# An antibody Fv against a bacterial anti-sigma factor antagonist

An arginine projects from a helix of the target, a bacterial anti-sigma factor antagonist, and both chains of the starting antibody reach for it. Around it lie more basic side chains and a small hydrophobic patch. All structures and rankings here come from computation, and none has been measured in the laboratory.

Target sequence: MQSLRRALGLPSVVGCRSVSLDVQTRQTEAGVTVVVPSGRLDVAGAPALKEAIGDAVKNGPPRLVIDLEGVSFVDSTGLGSVIAALKLVRGSRGDLRLAAPNQQVRVVLELTTLDRVFAYYPTVEDALTDF

Starting Fv: VH: EVKLEESGGGLVQPGGSMKLSCATSGFTFSDYSMDWVRQSPEKGLEWVAEIENKLFDYATYYAESVKGRFTISRDDSKRRVYLQMNTLRAEDTGIYYCTGRFNSPDPLEYWGQGTLVTVSA VL: DVVMTQTPLSLPVSLGNQASISCRSSQSLYSGPGEYRLHWYLQKPGQSPKLLIYKASNRFSGVPDRFSGSGSGTDFTLKISRVEAEDLGVYFCSQSRNFLVTFGSGTKLEIK

Folding the sequences together gives this model.
Amino acid sequence: MQSLRRALGLPSVVGCRSVSLDVQTRQTEAGVTVVVPSGRLDVAGAPALKEAIGDAVKNGPPRLVIDLEGVSFVDSTGLGSVIAALKLVRGSRGDLRLAAPNQQVRVVLELTTLDRVFAYYPTVEDALTDF
Amino acid sequence: EVKLEESGGGLVQPGGSMKLSCATSGFTFSDYSMDWVRQSPEKGLEWVAEIENKLFDYATYYAESVKGRFTISRDDSKRRVYLQMNTLRAEDTGIYYCTGRFNSPDPLEYWGQGTLVTVSA
Amino acid sequence: DVVMTQTPLSLPVSLGNQASISCRSSQSLYSGPGEYRLHWYLQKPGQSPKLLIYKASNRFSGVPDRFSGSGSGTDFTLKISRVEAEDLGVYFCSQSRNFLVTFGSGTKLEIK
């Protein structure tokens, strides 16, 4: 993998290892923070998500959407970070909505019965409506 | 059969204290948030307090009118929820219902029969 | 706080006739496509309130199909297509959008 990355002009494995989950945030005109993780939501990615959610709650209204379109995989540790995000937002009397989960993520939510706990939506646009 | 049964109501002087208890059966208590709702002729139905389940670290929420005076708690091993009421006022008079909902944004699905609390000099 | 306003406060109706109860919220109760955190409860004489309709339009288990809920955003309606004597009582709407529960003042259904 490192030799292929070097041949393509990509960062070394060490550089790619610095972010296993890329998390971007934006704020809508209505004050909702949209958190956009990309990659794997597992033990390596969970801290980045937790930090982004913590910053969003600290620095703005506790109305958050997590856009899961770029999330390819969620394991039990990654799921724990999403649960922690919901706890933090509810502790600030806010709400957290999930958008665009792929089939693997939806199955994980269903098998754990967390589909009764989380509000999730086909698109970010749906999640933002009247939020 | 789902059953919620409140106890502990009665007559109390203003400034006094009272603890309500709710015994539950017939549902998976540990999966539910539990609430107290009161009813009076003057104010109708008024939500009082919520305690979430273990998933949410038993977080508690209170109506502004009772904050600092009332404490909700639960014992999952006994399937009970409690409401400790301190510094009681005449306006706290009413029927107190134990209620349950699966998730905080859900409707109050289960209701007990209520216990009367009268705060009178 | 989300204020819930019910009209009418008292609704006399003849048996077999339709009854319609209105509930308006001070904020949108939207919680997803086709989903609103607006609920209806019936308190029959001498009983505690019981869940009747949840999320604006879904009948709770055991509720007859003559009860129907509709509405969106901030305006909601409960209809009883043919009122029966067992439908007497006080109807409350309630919201749970922001997890704090607030109730309407109630509508007393009375038989003429």

Numbering is sequential along each chain. Antibody residues are marked heavy or light, and unmarked residues belong to the target. The central arginine, R90, initially forms a salt bridge with heavy E52 and a hydrogen bond with heavy N103. Each candidate is compared with the parent sequence, the best design up to that point.

## The helix face around K87 and R90

The first candidate combines heavy F56Y, heavy D57W and light G32M, and it scores far below the parent sequence. In CDR-H2, heavy F56 lies against L86, K87, R90 and V117, while heavy D57 pairs with K87. The swaps remove that acid and add bulk at all three sites, either of which may explain why the model cannot place the antibody reliably.

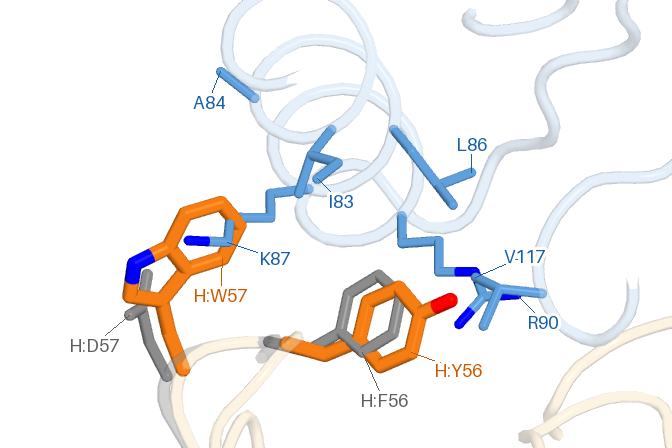
Heavy F56Y and D57W laid onto the parent's pose near L86, K87, R90 and V117, with old side chains gray, new ones orange and target residues blue. Only one of the repeated predictions is pictured each time, with dashes for its possible hydrogen bonds; the discussion ignores those that don't recur across predictions.

Heavy F102M with light F99L also ranks far worse. The parent's two rings rest on R116 and R90 respectively, and flat aromatic faces generally suit arginine. Their aliphatic replacements yield no dependable binding mode.

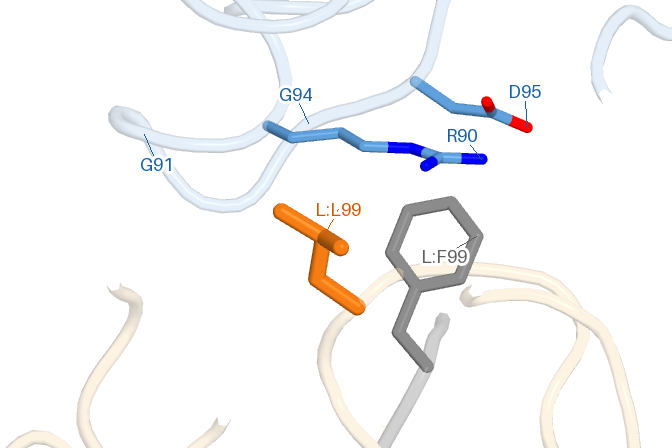
Light F99L near target R90, G91, G94 and D95.

With heavy F56L, heavy D57E and light Y30N, the candidate scores above the parent sequence. The leucine only grazes the patch that the phenylalanine covered. The longer glutamate keeps the K87 salt bridge and adds packing, while light N30 in CDR-L1 trades ring contacts for a hydrogen bond to D130, which light S28 gives up. A better polar fit may outweigh the lost packing. All three swaps carry forward.

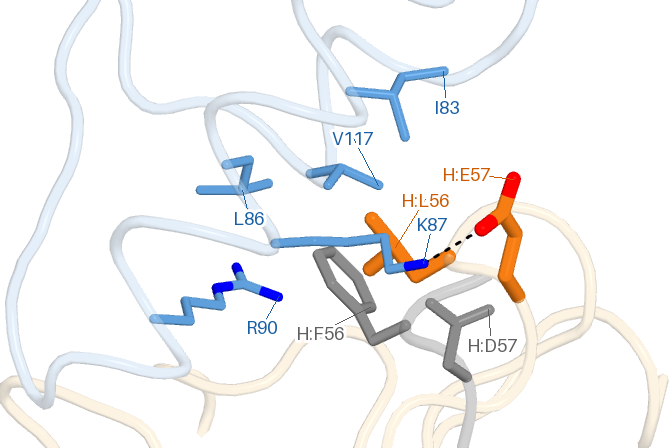
Heavy F56L and D57E beside target I83, L86, K87, R90 and V117.

Heavy L56W, heavy S104E and light P33N together rank far worse. No trustworthy complex emerges. Tryptophan may crowd the helix, but the candidate also alters the serine against R90 and the proline against Y121, so the cause stays open.

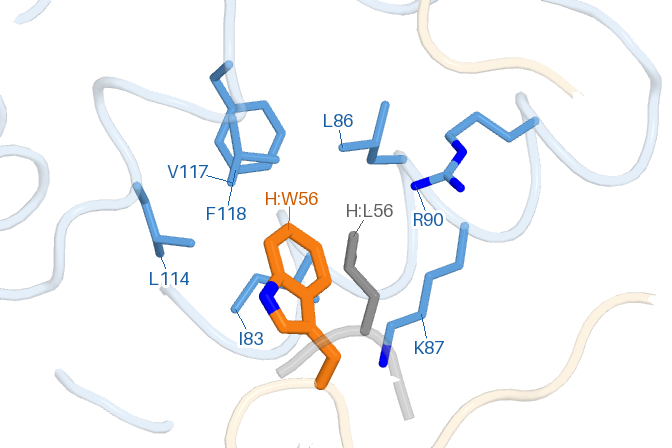
Heavy L56W among target I83, L86, K87, L114 and V117.

## CDR-H3 and the light-chain loops

Pairing heavy N103Y with light P33R gives a score far below the parent's. The small asparagine hydrogen-bonds to R90 and the backbone of R116 and V117, a network that tyrosine is unlikely to reproduce. Light P33 again loses its ring, and the docking becomes uncertain.

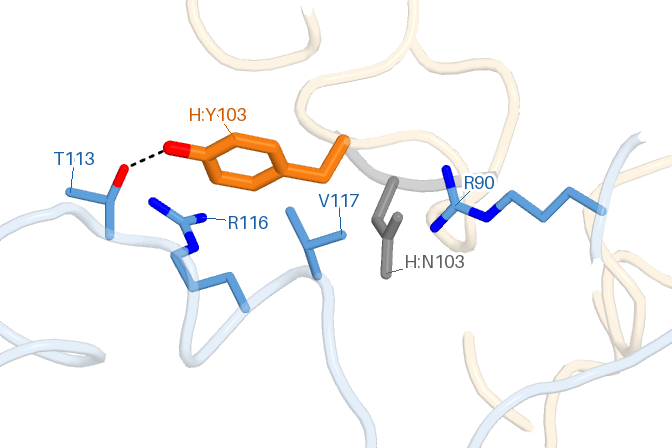
Heavy N103Y near target R90, T113, R116 and V117.

The candidate carrying heavy P105N, light N30D and light S31R ranks far worse too. Its placement is unresolved. Plausibly, an aspartate is repelled by D130, to which the asparagine hydrogen-bonds. The other swaps change the serine whose backbone binds Y121 and a proline that skims R90.

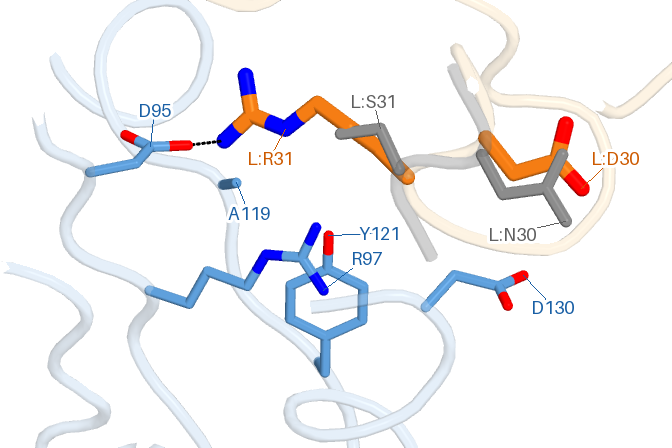
Light N30D and S31R near target R97, Y121 and D130.

Heavy S104D, light F99Q and light L100W score far below the parent sequence. Yet the aspartate gains a salt bridge to R90, the glutamine hydrogen-bonds to it, and the tryptophan covers R90 and R93. Elsewhere heavy E57 stops packing against K87, but the contacts do not account for so large a drop.

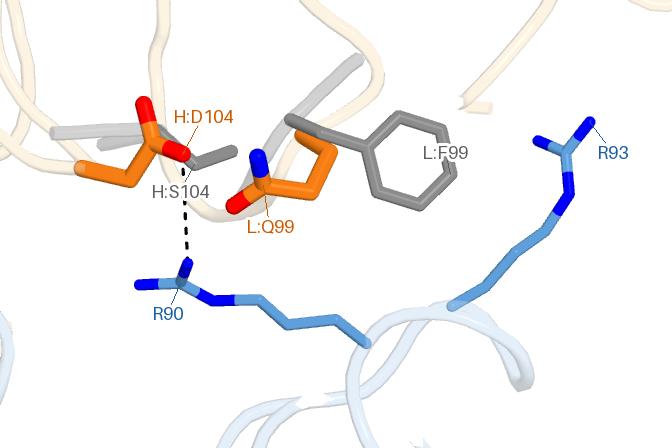
Light F99Q and heavy S104D beside target R90 and R93.

Heavy A59D plus light F99Y ranks better. Where alanine only brushes K87, aspartate packs against it and forms a salt bridge. Heavy E52 joins in as heavy E57 lets go. The tyrosine in CDR-L3 leaves R93 but keeps a ring on R90. Either swap could supply the gain, and both enter the parent sequence.

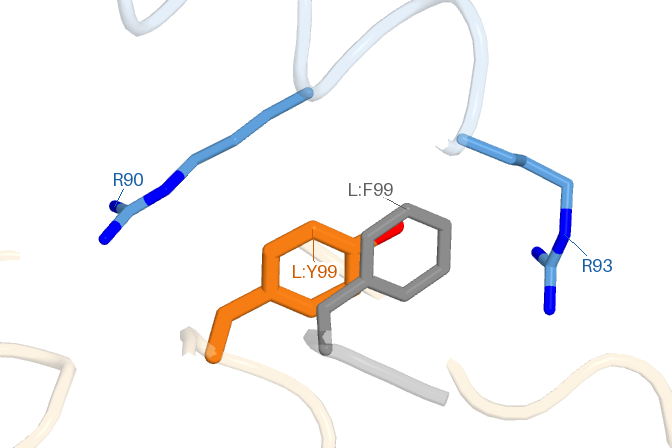
Light F99Y beside target R90 and R93.

Light S28F and light L100P produce a candidate that ranks far worse. Phenylalanine makes fuller contact with D130, though a nonpolar ring is a poor partner for a carboxylate. Proline, like leucine, scarcely reaches R93. The loss of the heavy E52 salt bridge to R90 may matter more than either local change.

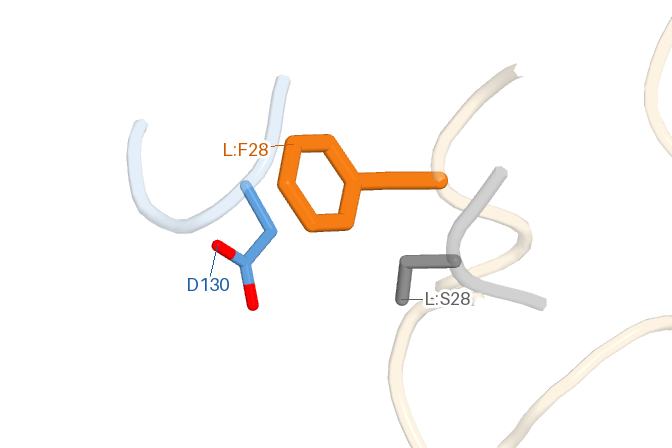
Light S28F next to target D130.

## The hydrophobic patch and the stretch from L114 to Y121

Swapping in heavy L56M and heavy P105R lifts the score above the parent's. Flexible methionine keeps the contacts with V117 and the backbone hydrogen bond to K87, and also reaches I83. Proline merely rests on V117, whereas arginine hydrogen-bonds to the backbone of R116, V117 and F118 and lies against A119. Exposed backbone carbonyls may be what lets a positive side chain fit this basic surface. Both swaps are kept.

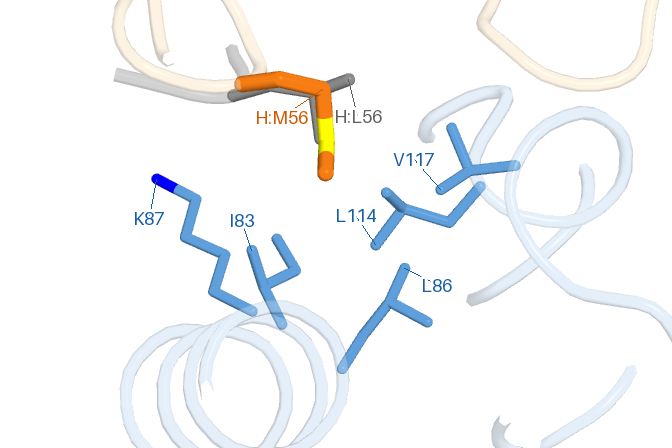
Heavy L56M among target I83, L86, K87, L114 and V117.

Heavy D59E with light G32L ranks far worse. The model finds no convincing arrangement. The acid facing K87 keeps its charge but lengthens, and leucine may distort the loop where glycine's backbone now hydrogen-bonds to Y121.

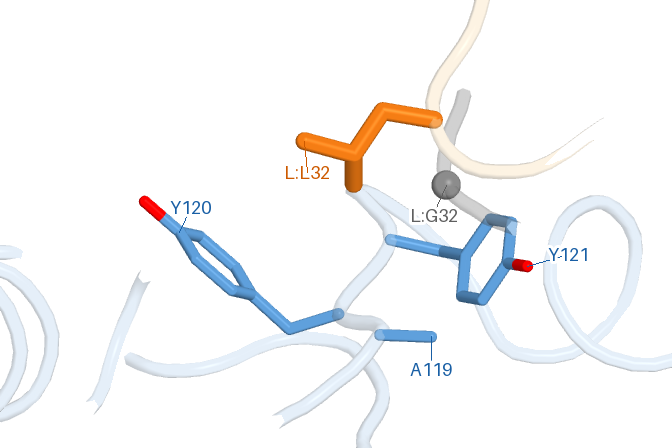
Light G32L near target A119, Y120 and Y121.

Heavy L55I, light G32I and light Y99M likewise score far below the parent sequence. The swaps reshape the side chain on L114, replace the glycine at Y121, and remove the tyrosine that covers R90 and hydrogen-bonds to its backbone. With the binding mode unsettled, their effects cannot be separated.

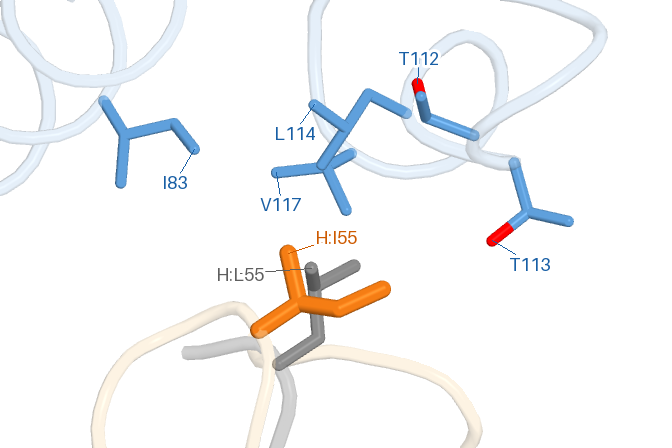
Heavy L55I near target I83, T113, L114 and V117.

Heavy F102N and heavy R105P, both in CDR-H3, rank worse. Asparagine still touches R116, but the restored proline exchanges three backbone partners for simple contact with V117. New salt bridges to K87 and D95 apparently do not compensate.

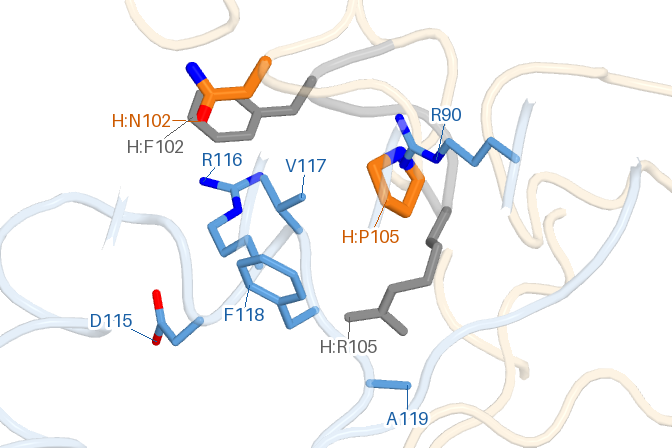
Heavy R105P and F102N along target R116, V117, F118 and A119.

Combining heavy F102G, heavy R105P and light N30Y scores far below the parent. Glycine leaves R116, and the arginine's hydrogen bonds vanish again. The tyrosine spreads over Y121, T129 and D130 but loses the asparagine's hydrogen bond to Y121, and light G32 and light P33 detach from that residue. Both loops probably contribute to the drop.

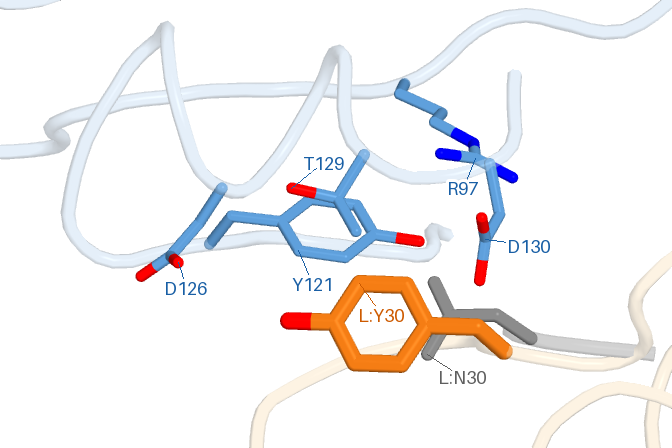
Light N30Y near target R97, Y121, T129 and D130.

With heavy F102A and heavy N103R, the ranking is worse. Alanine hardly reaches R116. The new arginine hydrogen-bonds to T113 and packs along R116 and V117, but heavy R105 loses its bonds to their backbone, so one arginine seems to gain at the other's expense.

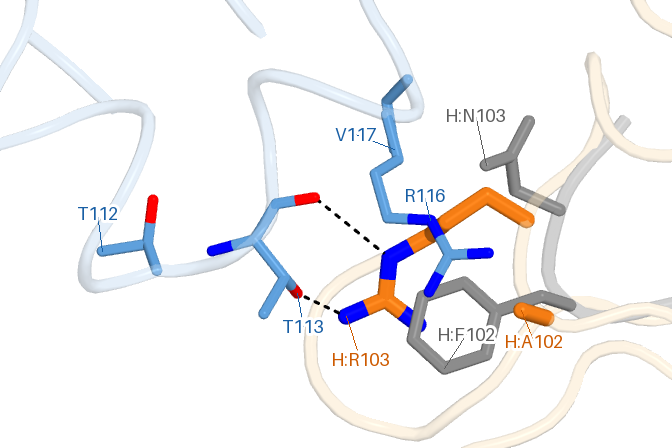
Heavy N103R and F102A near target T113, R116 and V117.

## Both chains around R90 and V117

Heavy L55A, heavy D59A and heavy P107Y score above the parent sequence. The alanines still touch L114 and K87 respectively, although the aspartate's salt bridge is gone. Position 107 makes no lasting target contact with either side chain. The antibody shifts, giving up some backbone hydrogen bonds, while heavy E50 pairs with R90 and heavy M56 extends onto L86 and K87. The benefit may come from this reseating, and all three swaps are adopted.

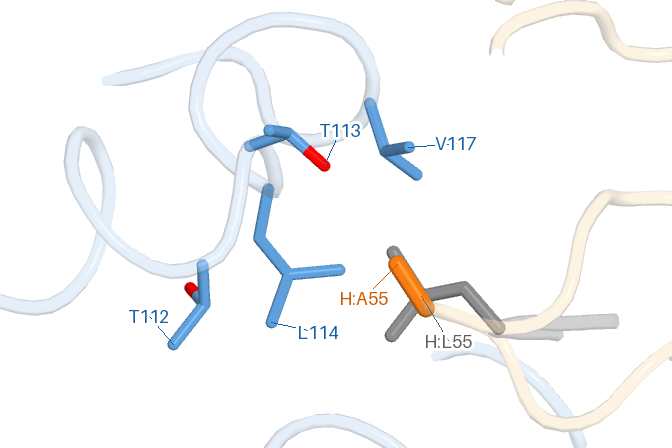
Heavy L55A near target T113, L114 and V117.

Heavy F102I, light N98S and light Y99N rank far worse. Isoleucine stays on R116, but serine loses touch with D95. Light Y99 now spans L86, R90 and V117 and hydrogen-bonds to the V117 backbone, whereas asparagine only skims R90. The antibody moves again, and losing that broad ring contact is a likely cause of the drop.

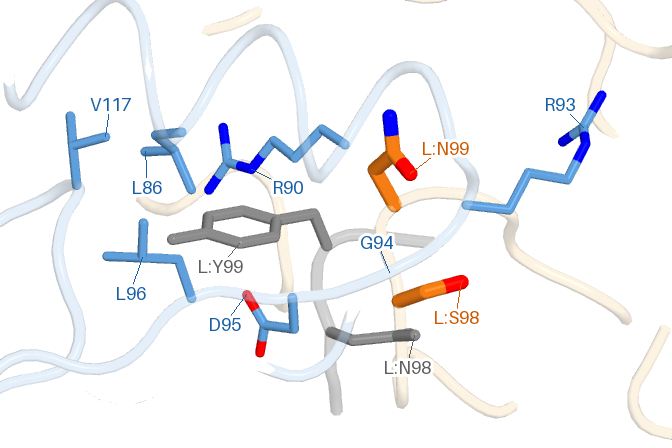
Light Y99N and N98S near target L86, R90, D95 and V117.

## The resulting interface

The best design is the candidate that introduces heavy L55A, D59A and P107Y. It ranks far better than the start, with a confidently predicted interface. It also retains heavy F56M, D57E and P105R and light Y30N and F99Y, while heavy position 59 is back to alanine.

Best design: VH: EVKLEESGGGLVQPGGSMKLSCATSGFTFSDYSMDWVRQSPEKGLEWVAEIENKAMEYATYYAESVKGRFTISRDDSKRRVYLQMNTLRAEDTGIYYCTGRFNSRDYLEYWGQGTLVTVSA VL: DVVMTQTPLSLPVSLGNQASISCRSSQSLNSGPGEYRLHWYLQKPGQSPKLLIYKASNRFSGVPDRFSGSGSGTDFTLKISRVEAEDLGVYFCSQSRNYLVTFGSGTKLEIK

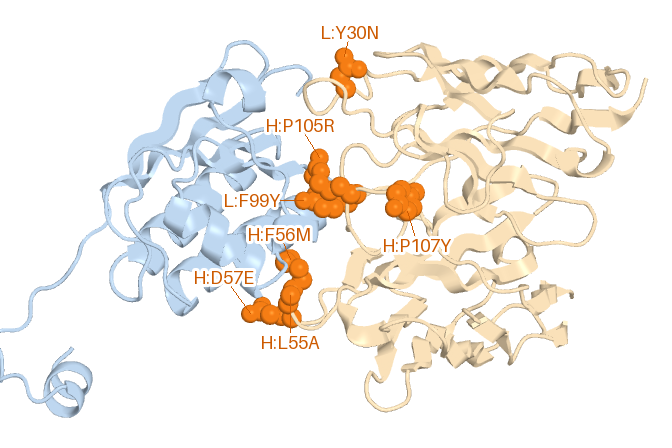
The whole final complex, with the target pale blue, the antibody pale orange and side chains that differ from the start as orange spheres.

The predictions favor acids facing the basic helix, with heavy E50 and heavy E52 at R90 and heavy E57 at K87. They favor a flexible hydrophobe, heavy M56, across I83, L86, L114 and V117, and aromatic rings against arginines: light Y99 on R90 and heavy F102 on R116. Heavy R105 offers a long polar reach, finally pairing with D95 despite nearby R97. At D130, neutral hydrogen-bond donors such as light S28 and light N30 are preferred.

Every candidate changes several residues, so the cautions remain inferences. The predictions argue against tyrosine or tryptophan at heavy 56, acids at heavy 104, large replacements for heavy N103 or light G32, and the loss of light P33. Above all, they favor keeping the rings at heavy 102 and light 99, since every candidate that removes either ranks worse than its parent.